A tryptophan, set on a β-strand among tyrosines, a phenylalanine and a leucine, marked the site chosen on a DUF1036 domain-containing protein from Pseudomonadota. A more polar stretch of helix and loop completed the surface. A series of nanobody mutants was ranked against this target, each compared with the best design so far, called the baseline. Nothing was measured: both the structures and the outcomes came from computational prediction.

Target sequence: MRRFLILLATLSIVYAPNAAQAWFKFRNKTSATVWVSFLWYSPGCSDGGDWTKKGWWKLEPGQIKTVFGGDLQSVNTYYYYYAESSDGTKWSGPFNICVPPSAYEWCINTCCSPTCRTVGFREKYIGSYNNYTVNLVK

Starting nanobody: QVQLQESGGGLVQPGGSLRLSCAASGFTFSDYGMSWVRQAPGEGREWVSSINHNGRRSYYADSVKGRFTIARDNVKNTLYLLMDSLKSDDTAVYYCARVTLPHYQRSWGQGTQVTVSS

The two are predicted to dock like this:
């Protein structure tokens, strides 16, 4: 039984190439429920905007969720998010983007009437990190 | 302040080739993804190609895939577009841009005219 053990050893390849799996996460460090929308660069998106927006990730108090699993350095070093909580707290910025009330994954310029609203997304520069966590705090 | 200057356009016959350049200044070039967009007369701007900050990933519109090559030189702070097998539909003013959200691109260069005819 000489070389079947080598096949079992080569399963270690699964560890090495993806050990630094990239991810972008949100952690809800508040006592309220938080909903997150996330925005990333996706060139060639069909509405001409070249970005994809997706939401809503629902995070109960203390919960952590992965919103993006790709290599953060492979597309762009800037990402955008908006969050709001059941107690009225908002994590917002100056980048005004149309969002629907329900779960969605759209190109950035897609909007709806009358139920969509405009909210301010916040920019996040990730520098050289391949893994990033935003801690939502009050 | 961000400055982008495109060059290398011109008049070319169908099937011809051009190399566009974009000299960048006023920001840390190697921190940003870069793109080429084009605008034909009476049309909106159309995304052509993008390259990530370190040049390891490149993306192309279906209309140019296999004919155009995007590249960057982070030492010279220069973006390139190598255009082969040019068609009349490629006639446009070509602009380089930092990858930014729509409506928040604050600086455009003057662009460089590419004309594919006769």
């Amino acid at each position: 039984m000489r070389r079947f053990l080598i096949l079992l050893a080569t399963l270690s390849i699964v560890y090495a190439p993806n050990a630094a799996q990239a991810w972008f996460k949100f952690r809800n460090k508040t006592s309220a429920t938080v909903w997150v929308s996330f925005l990333w660069y996706s060139p060639g998106c069909s509405d001409g905007g070249d970005w994809t927006k997706k939401g809503w990730w629902k995070l109960e108090p203390g919960q952590i969720k992965t919103v993006f699993g790709g290599d953060l350095q492979s597309v762009n070093t800037y990402y955008y998010y908006y969050a709001e909580s059941s107690d009225g707290t908002k994590w917002s910025g100056p980048f005004n983007i149309c969002v629907p009330p329900s779960a969605y994954e759209w190109c950035i310029n897609t909007c709806c009437s009358p139920t969509c609203r405009t909210v301010g997304f916040r920019e996040k520069y990730i520098g050289s990190y391949n893994n990033y966590t935003v801690n939502l705090v009050k | 302040q961000v400055q982008l200057q495109e060059s290398g356009g011109g008049l070319v016959q169908p099937g011809g080739s051009l190399r566009l350049s974009c000299a960048a200044s006023g920001f840390t070039f190697s921190d940003y993804g870069m793109s080429w967009v084009r605008q034909a007369p009476g049309e909106g701007r159309e995304w052509v190609s993008s390259i990530n900050h370190n040049g390891r990933r490149s993306y192309y519109a279906d209309s140019v895939k296999g004919r155009f090559t995007i590249a960057r030189d982070n030492v010279k702070n220069t973006l390139y577009l190598l255009m082969d097998s040019l068609k009349s539909d490629d006639t446009a003013v070509y602009y380089c841009a930092r990858v930014t959200l729509p409506h928040y691109q604050r600086s455009w260069g003057q662009g460089t005219q590419v004309t594919v005819s006769s």

Residues are numbered sequentially along each chain, without an antibody numbering scheme.

## Mutant 1: L101Y

L101Y replaced a CDR3 leucine that nestled among target Leu39, Trp51, Tyr80 and Phe95. The mutant underperformed in silico and could not be placed reliably on the target. Tyrosine's rigid ring and hydroxyl probably fitted this hydrophobic pocket poorly.

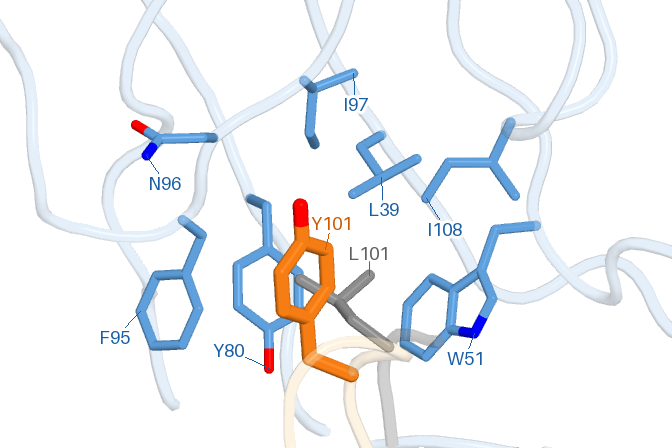
L101Y near target Leu39, Trp51, Tyr80 and Phe95, with the old side chain gray, the new one orange and target residues blue. Here and below, any dashes link polar atoms that lie close in one sampled model; the discussion ignores those that don't recur across predictions.

## Mutant 2: H53D

In CDR2, H53D removed a histidine that hydrogen-bonded to the side chain and backbone of target Gln73 and rested against Thr77. Binding was predicted to be worse, and no dependable pose emerged. A short carboxylate probably could not reproduce the ring's combination of packing and hydrogen bonding.

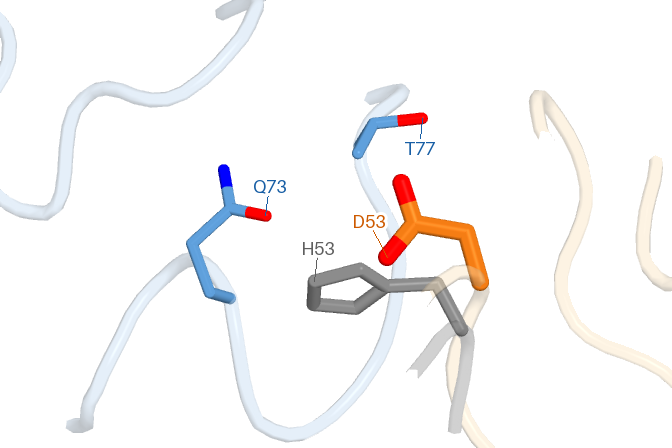
H53D beside target Gln73 and Thr77.

## Mutant 3: V99L and Y104R

V99L and Y104R changed CDR3 together. Val99 had touched target Tyr41 and Trp51, while Tyr104 lay against target Phe95 and hydrogen-bonded to the backbone of Pro94 and Asn96. The modelled interface improved greatly, and this mutant became the baseline.

Leu99 kept the Tyr41 contact and made a backbone hydrogen bond to target Asn76, whereas Arg104 found no lasting partner. Between them, binder Thr100 gained packing with target Tyr78, and binder Leu101 reached Ile108 and bonded through its backbone to Tyr80. The loop seemed to have settled more closely, although neither mutation could be credited alone.

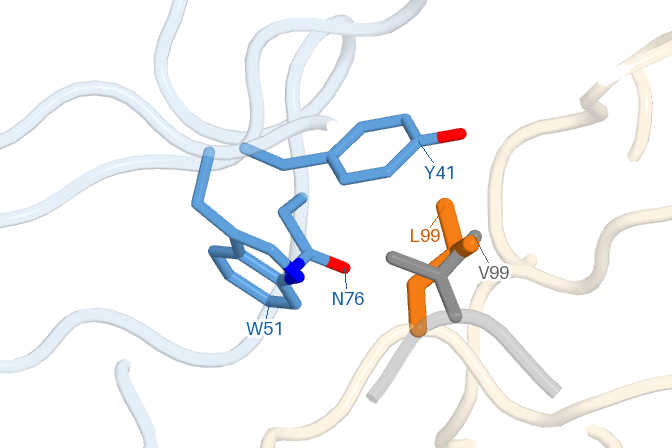
V99L with target Tyr41, Trp51 and Asn76.

## Mutant 4: S50T

S50T added a methyl group to a CDR2 serine that touched and hydrogen-bonded to target Tyr41. The mutant was expected to be a far weaker binder. Thr50 kept both interactions and new contacts formed elsewhere, but binder Trp47 lost target Gly44 and Asp50, and binder Thr100 lost Tyr78. Branching close to the backbone may have shifted the nanobody's seating.

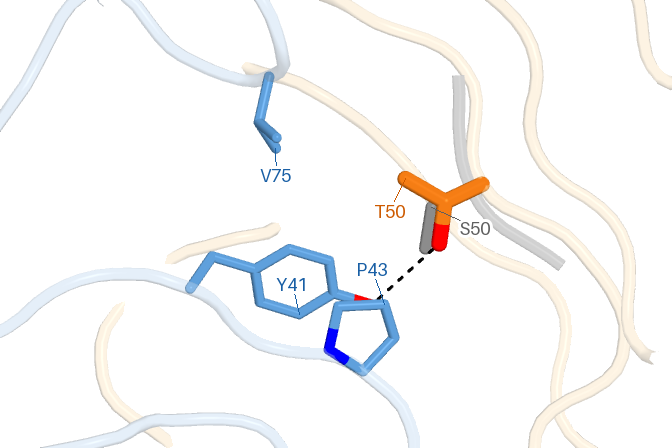
S50T with target Tyr41, Pro43 and Val75.

## Mutant 5: H53K

H53K put lysine in place of the binder histidine lying against target Gln73 and Thr77. It underperformed by a wide margin in silico, leaving the binding geometry uncertain. Since both charges had now fared poorly here, the ring's shape and hydrogen bonding probably mattered more than charge.

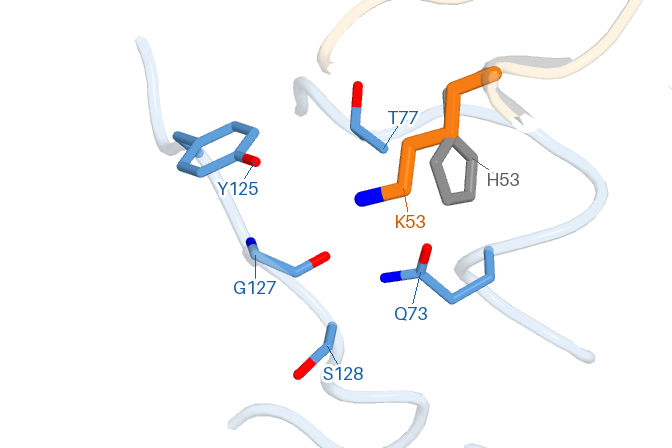
H53K laid onto the earlier design's pose, near target Gln73, Thr77 and Tyr125.

## Mutant 6: T100N

T100N altered the CDR3 threonine that leaned on target Tyr78. The modelled interface deteriorated. Asn100 only grazed target Trp51, Tyr80 and Glu123, suggesting that a polar amide was a poor substitute for threonine's partly nonpolar surface against the ring.

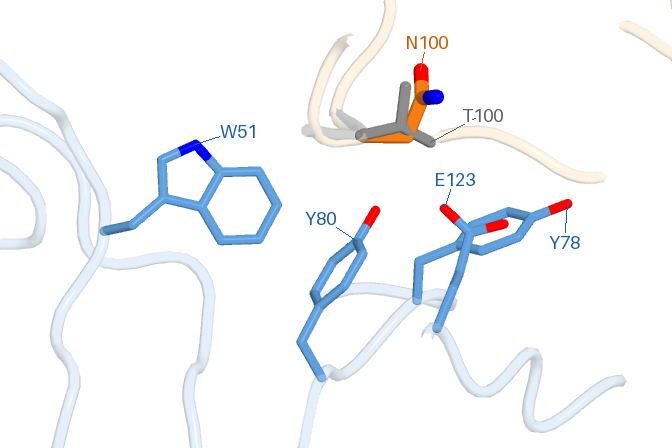
T100N among target Trp51, Tyr78, Tyr80 and Glu123.

## Mutant 7: L99I

L99I moved the branch point of binder Leu99, which contacted target Tyr41 and bonded through its backbone to Asn76. The isomer was predicted to bind far worse. Ile99 touched Tyr41, Trp51 and Asn76 but lacked that bond, and binder Thr100 and Leu101 lost their Tyr78 contact and Tyr80 hydrogen bond, respectively. The pattern resembled that with valine, suggesting that β-branching hindered the loop's fit.

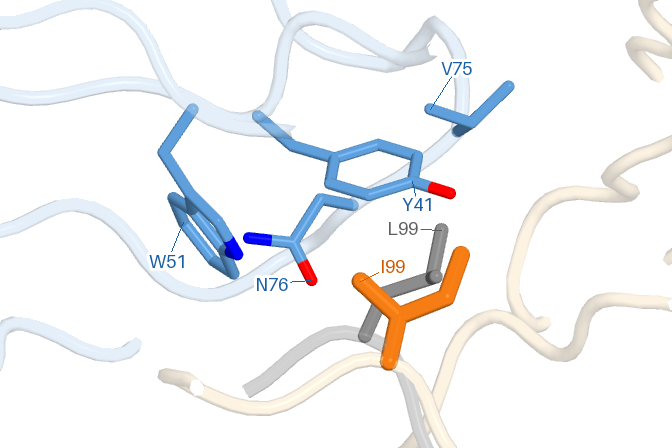
L99I with target Tyr41, Trp51, Val75 and Asn76.

## Mutant 8: H53T

With H53T, a small neutral residue replaced the binder histidine that hydrogen-bonded to target Gln73 and touched Thr77. A much weaker binder was expected, and the prediction settled on no trustworthy pose. Threonine presumably lacked the reach and flat face of the imidazole.

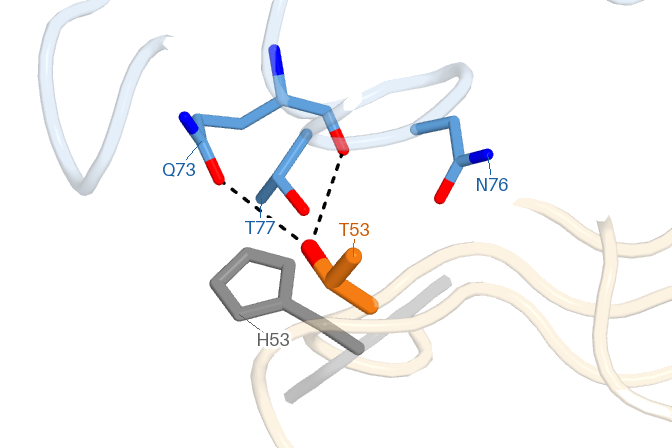
H53T near target Gln73, Asn76 and Thr77.

## Mutant 9: P102A

P102A removed a CDR3 proline that only brushed target Phe95. The mutant outperformed the baseline in silico and replaced it. Ala102 packed against Phe95, and binder Arg104 now lay on target Ile108 and hydrogen-bonded to Asn109, although binder Leu101 left Ile108 and binder His103 left Phe95. Releasing proline's backbone constraint probably let the loop rearrange.

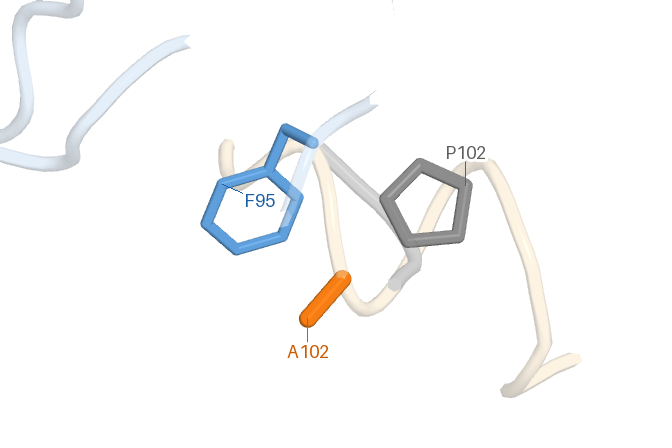
P102A beside target Phe95.

## Mutant 10: G33N

In CDR1, G33N gave a side chain to a glycine that scarcely met target Asn76 and Thr77. The modelled interface deteriorated sharply. Asn33 touched Asn76 and hydrogen-bonded to the backbone of target Val75, but binder Asn52 lost its bond to the Gln73 backbone. The amide may have crowded the neighboring CDR2 contacts.

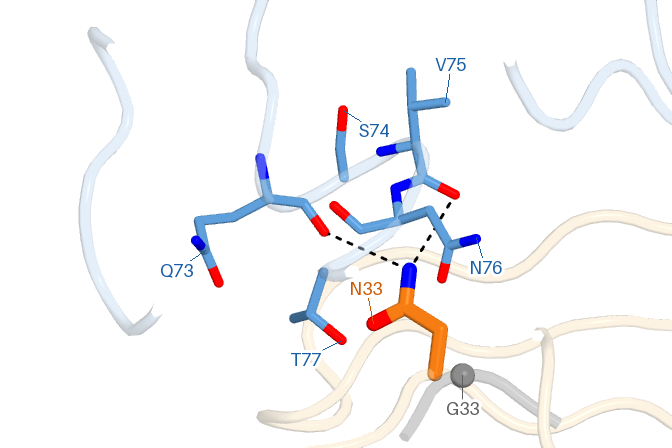
G33N alongside target Gln73 through Thr77.

## Mutant 11: L101T

L101T shortened the binder leucine held by target Leu39, Trp51, Tyr80 and Phe95, whose backbone also bonded to Tyr80. Predicted binding was far worse, with no reliable placement of the nanobody. Threonine was probably too small and polar for a pocket that had also disfavored the larger tyrosine.

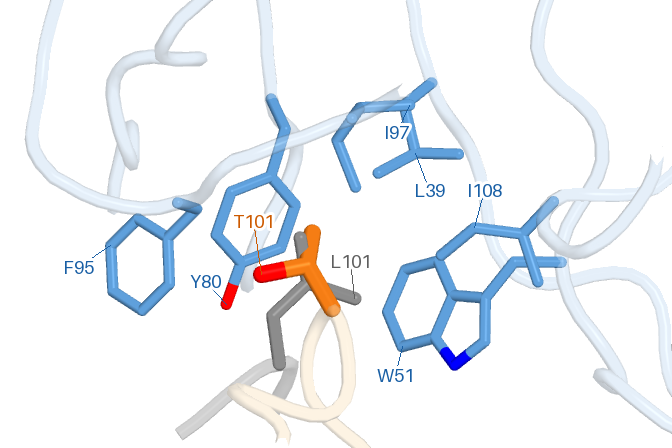
L101T among target Leu39, Trp51, Tyr80 and Phe95.

## Mutant 12: R104D and Q105E

R104D and Q105E introduced adjacent acids into CDR3, where Arg104 engaged target Ile108 and Asn109 and Gln105 skimmed Phe95. The pair underperformed in silico. Neither acid kept a consistent target contact. Losing arginine's reach or adding negative charge could have been responsible, but the two mutations were not separated.

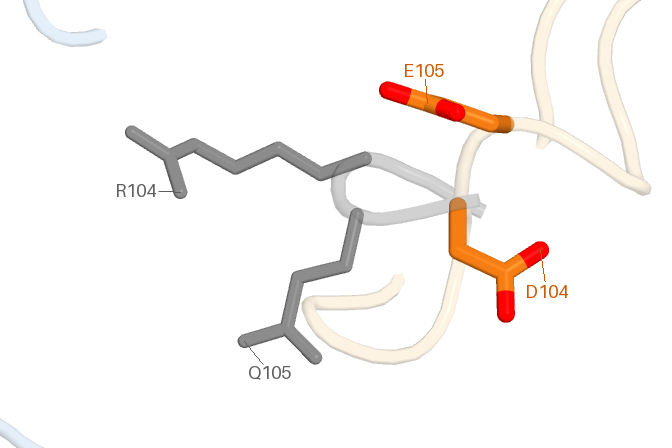
R104D and Q105E, with the old binder laid onto the new pose and no target residue close enough to draw.

## Mutant 13: Y32W

Y32W enlarged a CDR1 tyrosine that both packed against and hydrogen-bonded to target Tyr78. The result was expected to be a much weaker binder. Trp32 retained the packing without the bond, and binder Thr100 also lost Tyr78. The phenol apparently offered a well-placed hydroxyl while leaving room for CDR3.

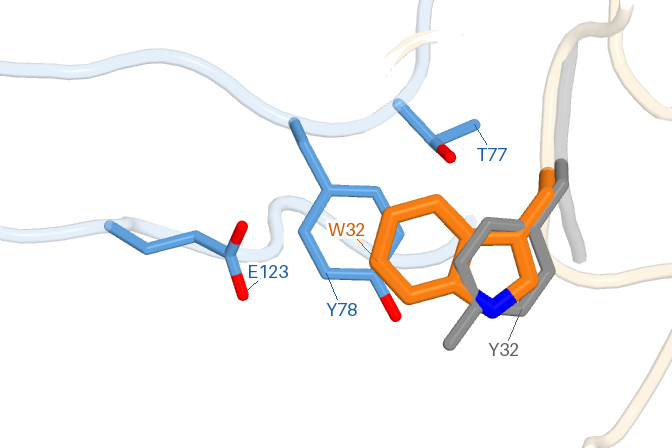
Y32W with target Thr77, Tyr78 and Glu123.

## Mutant 14: G33S

G33S placed serine at the binder glycine bordering target Asn76 and Thr77. Predicted binding was essentially unchanged, and the baseline stood. Ser33 touched and hydrogen-bonded to Asn76, while binder Ser50 lost its bond to target Tyr41. Gain and loss may have cancelled, in a space that accommodated serine more readily than asparagine.

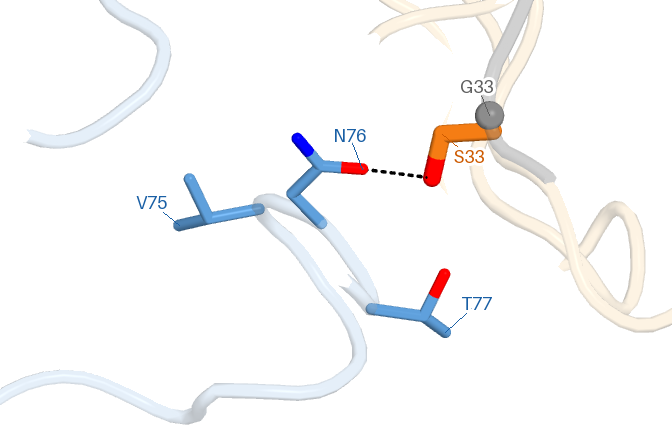
G33S near target Val75, Asn76 and Thr77.

## Mutant 15: L99F

L99F substituted an aromatic ring for the binder leucine contacting target Tyr41 and Asn76. The mutant underperformed badly in silico. Phe99 touched both residues and kept the backbone bond to Asn76, while Tyr41 traded a hydrogen bond with binder Trp47 for one with binder Ser35. Crowding was possible, but these contacts did not explain so large a decline.

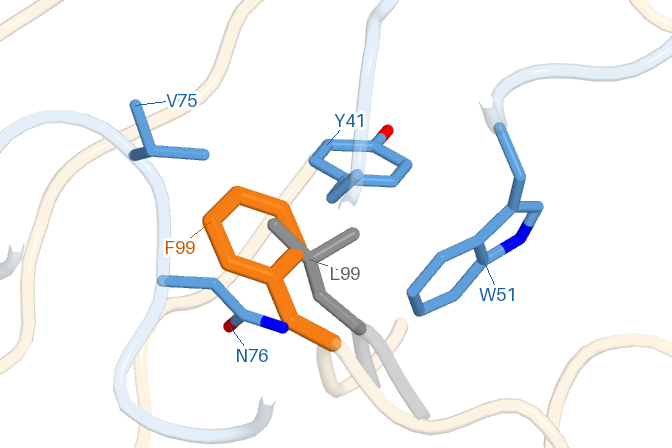
L99F with target Tyr41, Trp51, Val75 and Asn76.

## Mutant 16: R57Y

R57Y exchanged a CDR2 arginine that rested on target Ser74. The mutant was predicted to bind better and was carried forward as the baseline. Tyr57 touched the same serine, so the contacts gave no clear explanation. A ring may have offered a steadier surface than a flexible, charged chain.

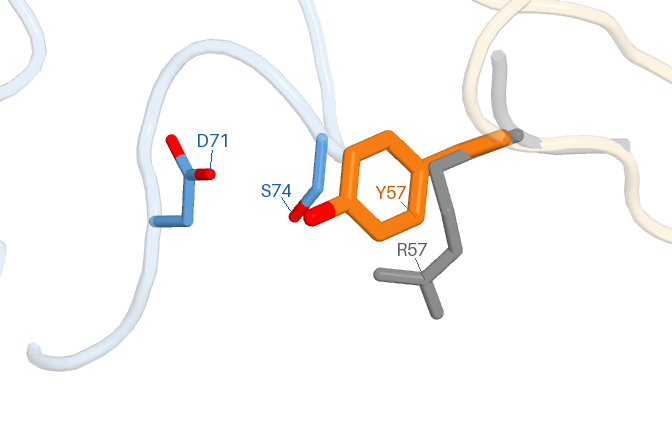
R57Y near target Asp71 and Ser74.

## Mutant 17: D31F

D31F replaced a CDR1 aspartate that touched and hydrogen-bonded to target Tyr125 and bonded through its backbone to Thr77. The mutant roughly matched the baseline in silico and was not retained. Phe31 preserved the backbone bond and Tyr125 packing, with aromatic contact perhaps offsetting the lost hydrogen bond.

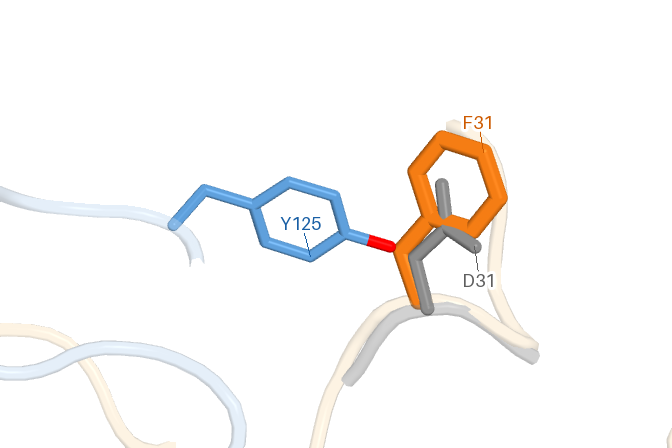
D31F beside target Tyr125.

## Mutant 18: S50K and L101I

S50K changed the binder serine bonded to target Tyr41, and L101I changed the leucine seated among target Leu39, Trp51, Tyr80 and Phe95. The modelled interface deteriorated. Lys50 still touched Tyr41 but hydrogen-bonded instead to the backbone of target Ser74 and Val75, while binder Tyr59 lost its bond to Ser74. Ile101 gave up Leu39 and gained target Ile108. Either the rearranged bonds or the altered pocket filling could have caused the decline.

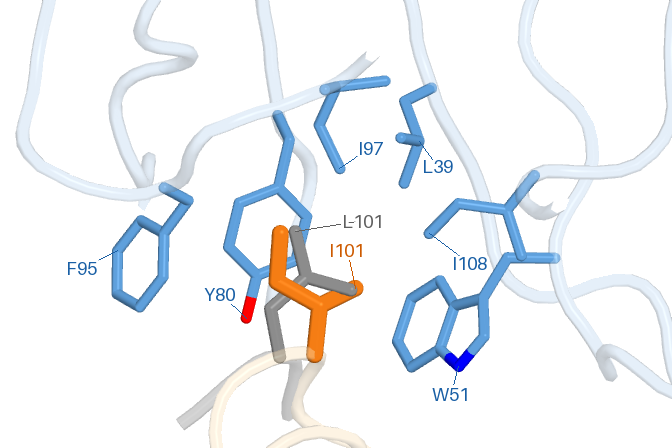
L101I among target Leu39, Trp51, Tyr80, Phe95 and Ile108.

## The preferred interface

Mutant 16 was the best design overall. It carried R57Y, V99L, P102A and Y104R, had a confidently modelled interface, and was predicted to bind far better than the starting nanobody.

Final sequence: QVQLQESGGGLVQPGGSLRLSCAASGFTFSDYGMSWVRQAPGEGREWVSSINHNGRYSYYADSVKGRFTIARDNVKNTLYLLMDSLKSDDTAVYYCARLTLAHRQRSWGQGTQVTVSS

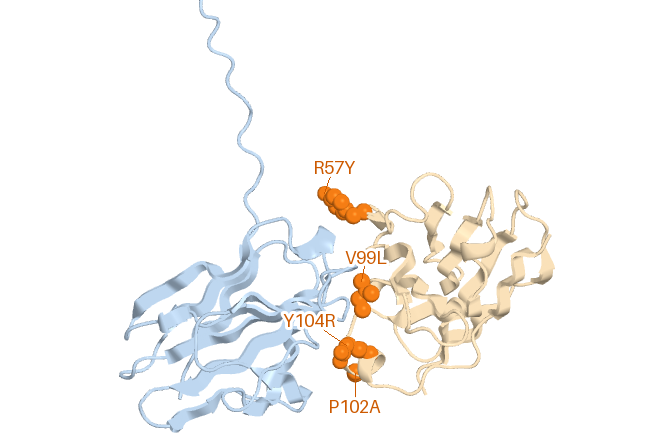
The whole final complex, with the target pale blue, the binder pale orange and side chains that differ from the start as orange spheres.

The predictions favored two CDR3 leucines at the core: Leu101 in the target pocket of Leu39, Trp51, Tyr80 and Phe95, and Leu99 against target Tyr41, each also making a backbone hydrogen bond. Around them, they favored binder residues that combined packing with polarity: His53 at target Gln73, Ser50 at Tyr41, and Tyr32 with Thr100 at Tyr78. Alanine was preferred to proline at binder position 102, and tyrosine to arginine at 57. Arg104 reached target Ile108 and Asn109, although its contribution was never isolated.

Binder position 31 tolerated phenylalanine, and 33 tolerated serine but not asparagine. The predictions disfavored β-branching at 50, 99 and 101, bulkier aromatic side chains at 32, 99 and 101, asparagine at 100, an acidic pair at 104 and 105, and every tested replacement of His53.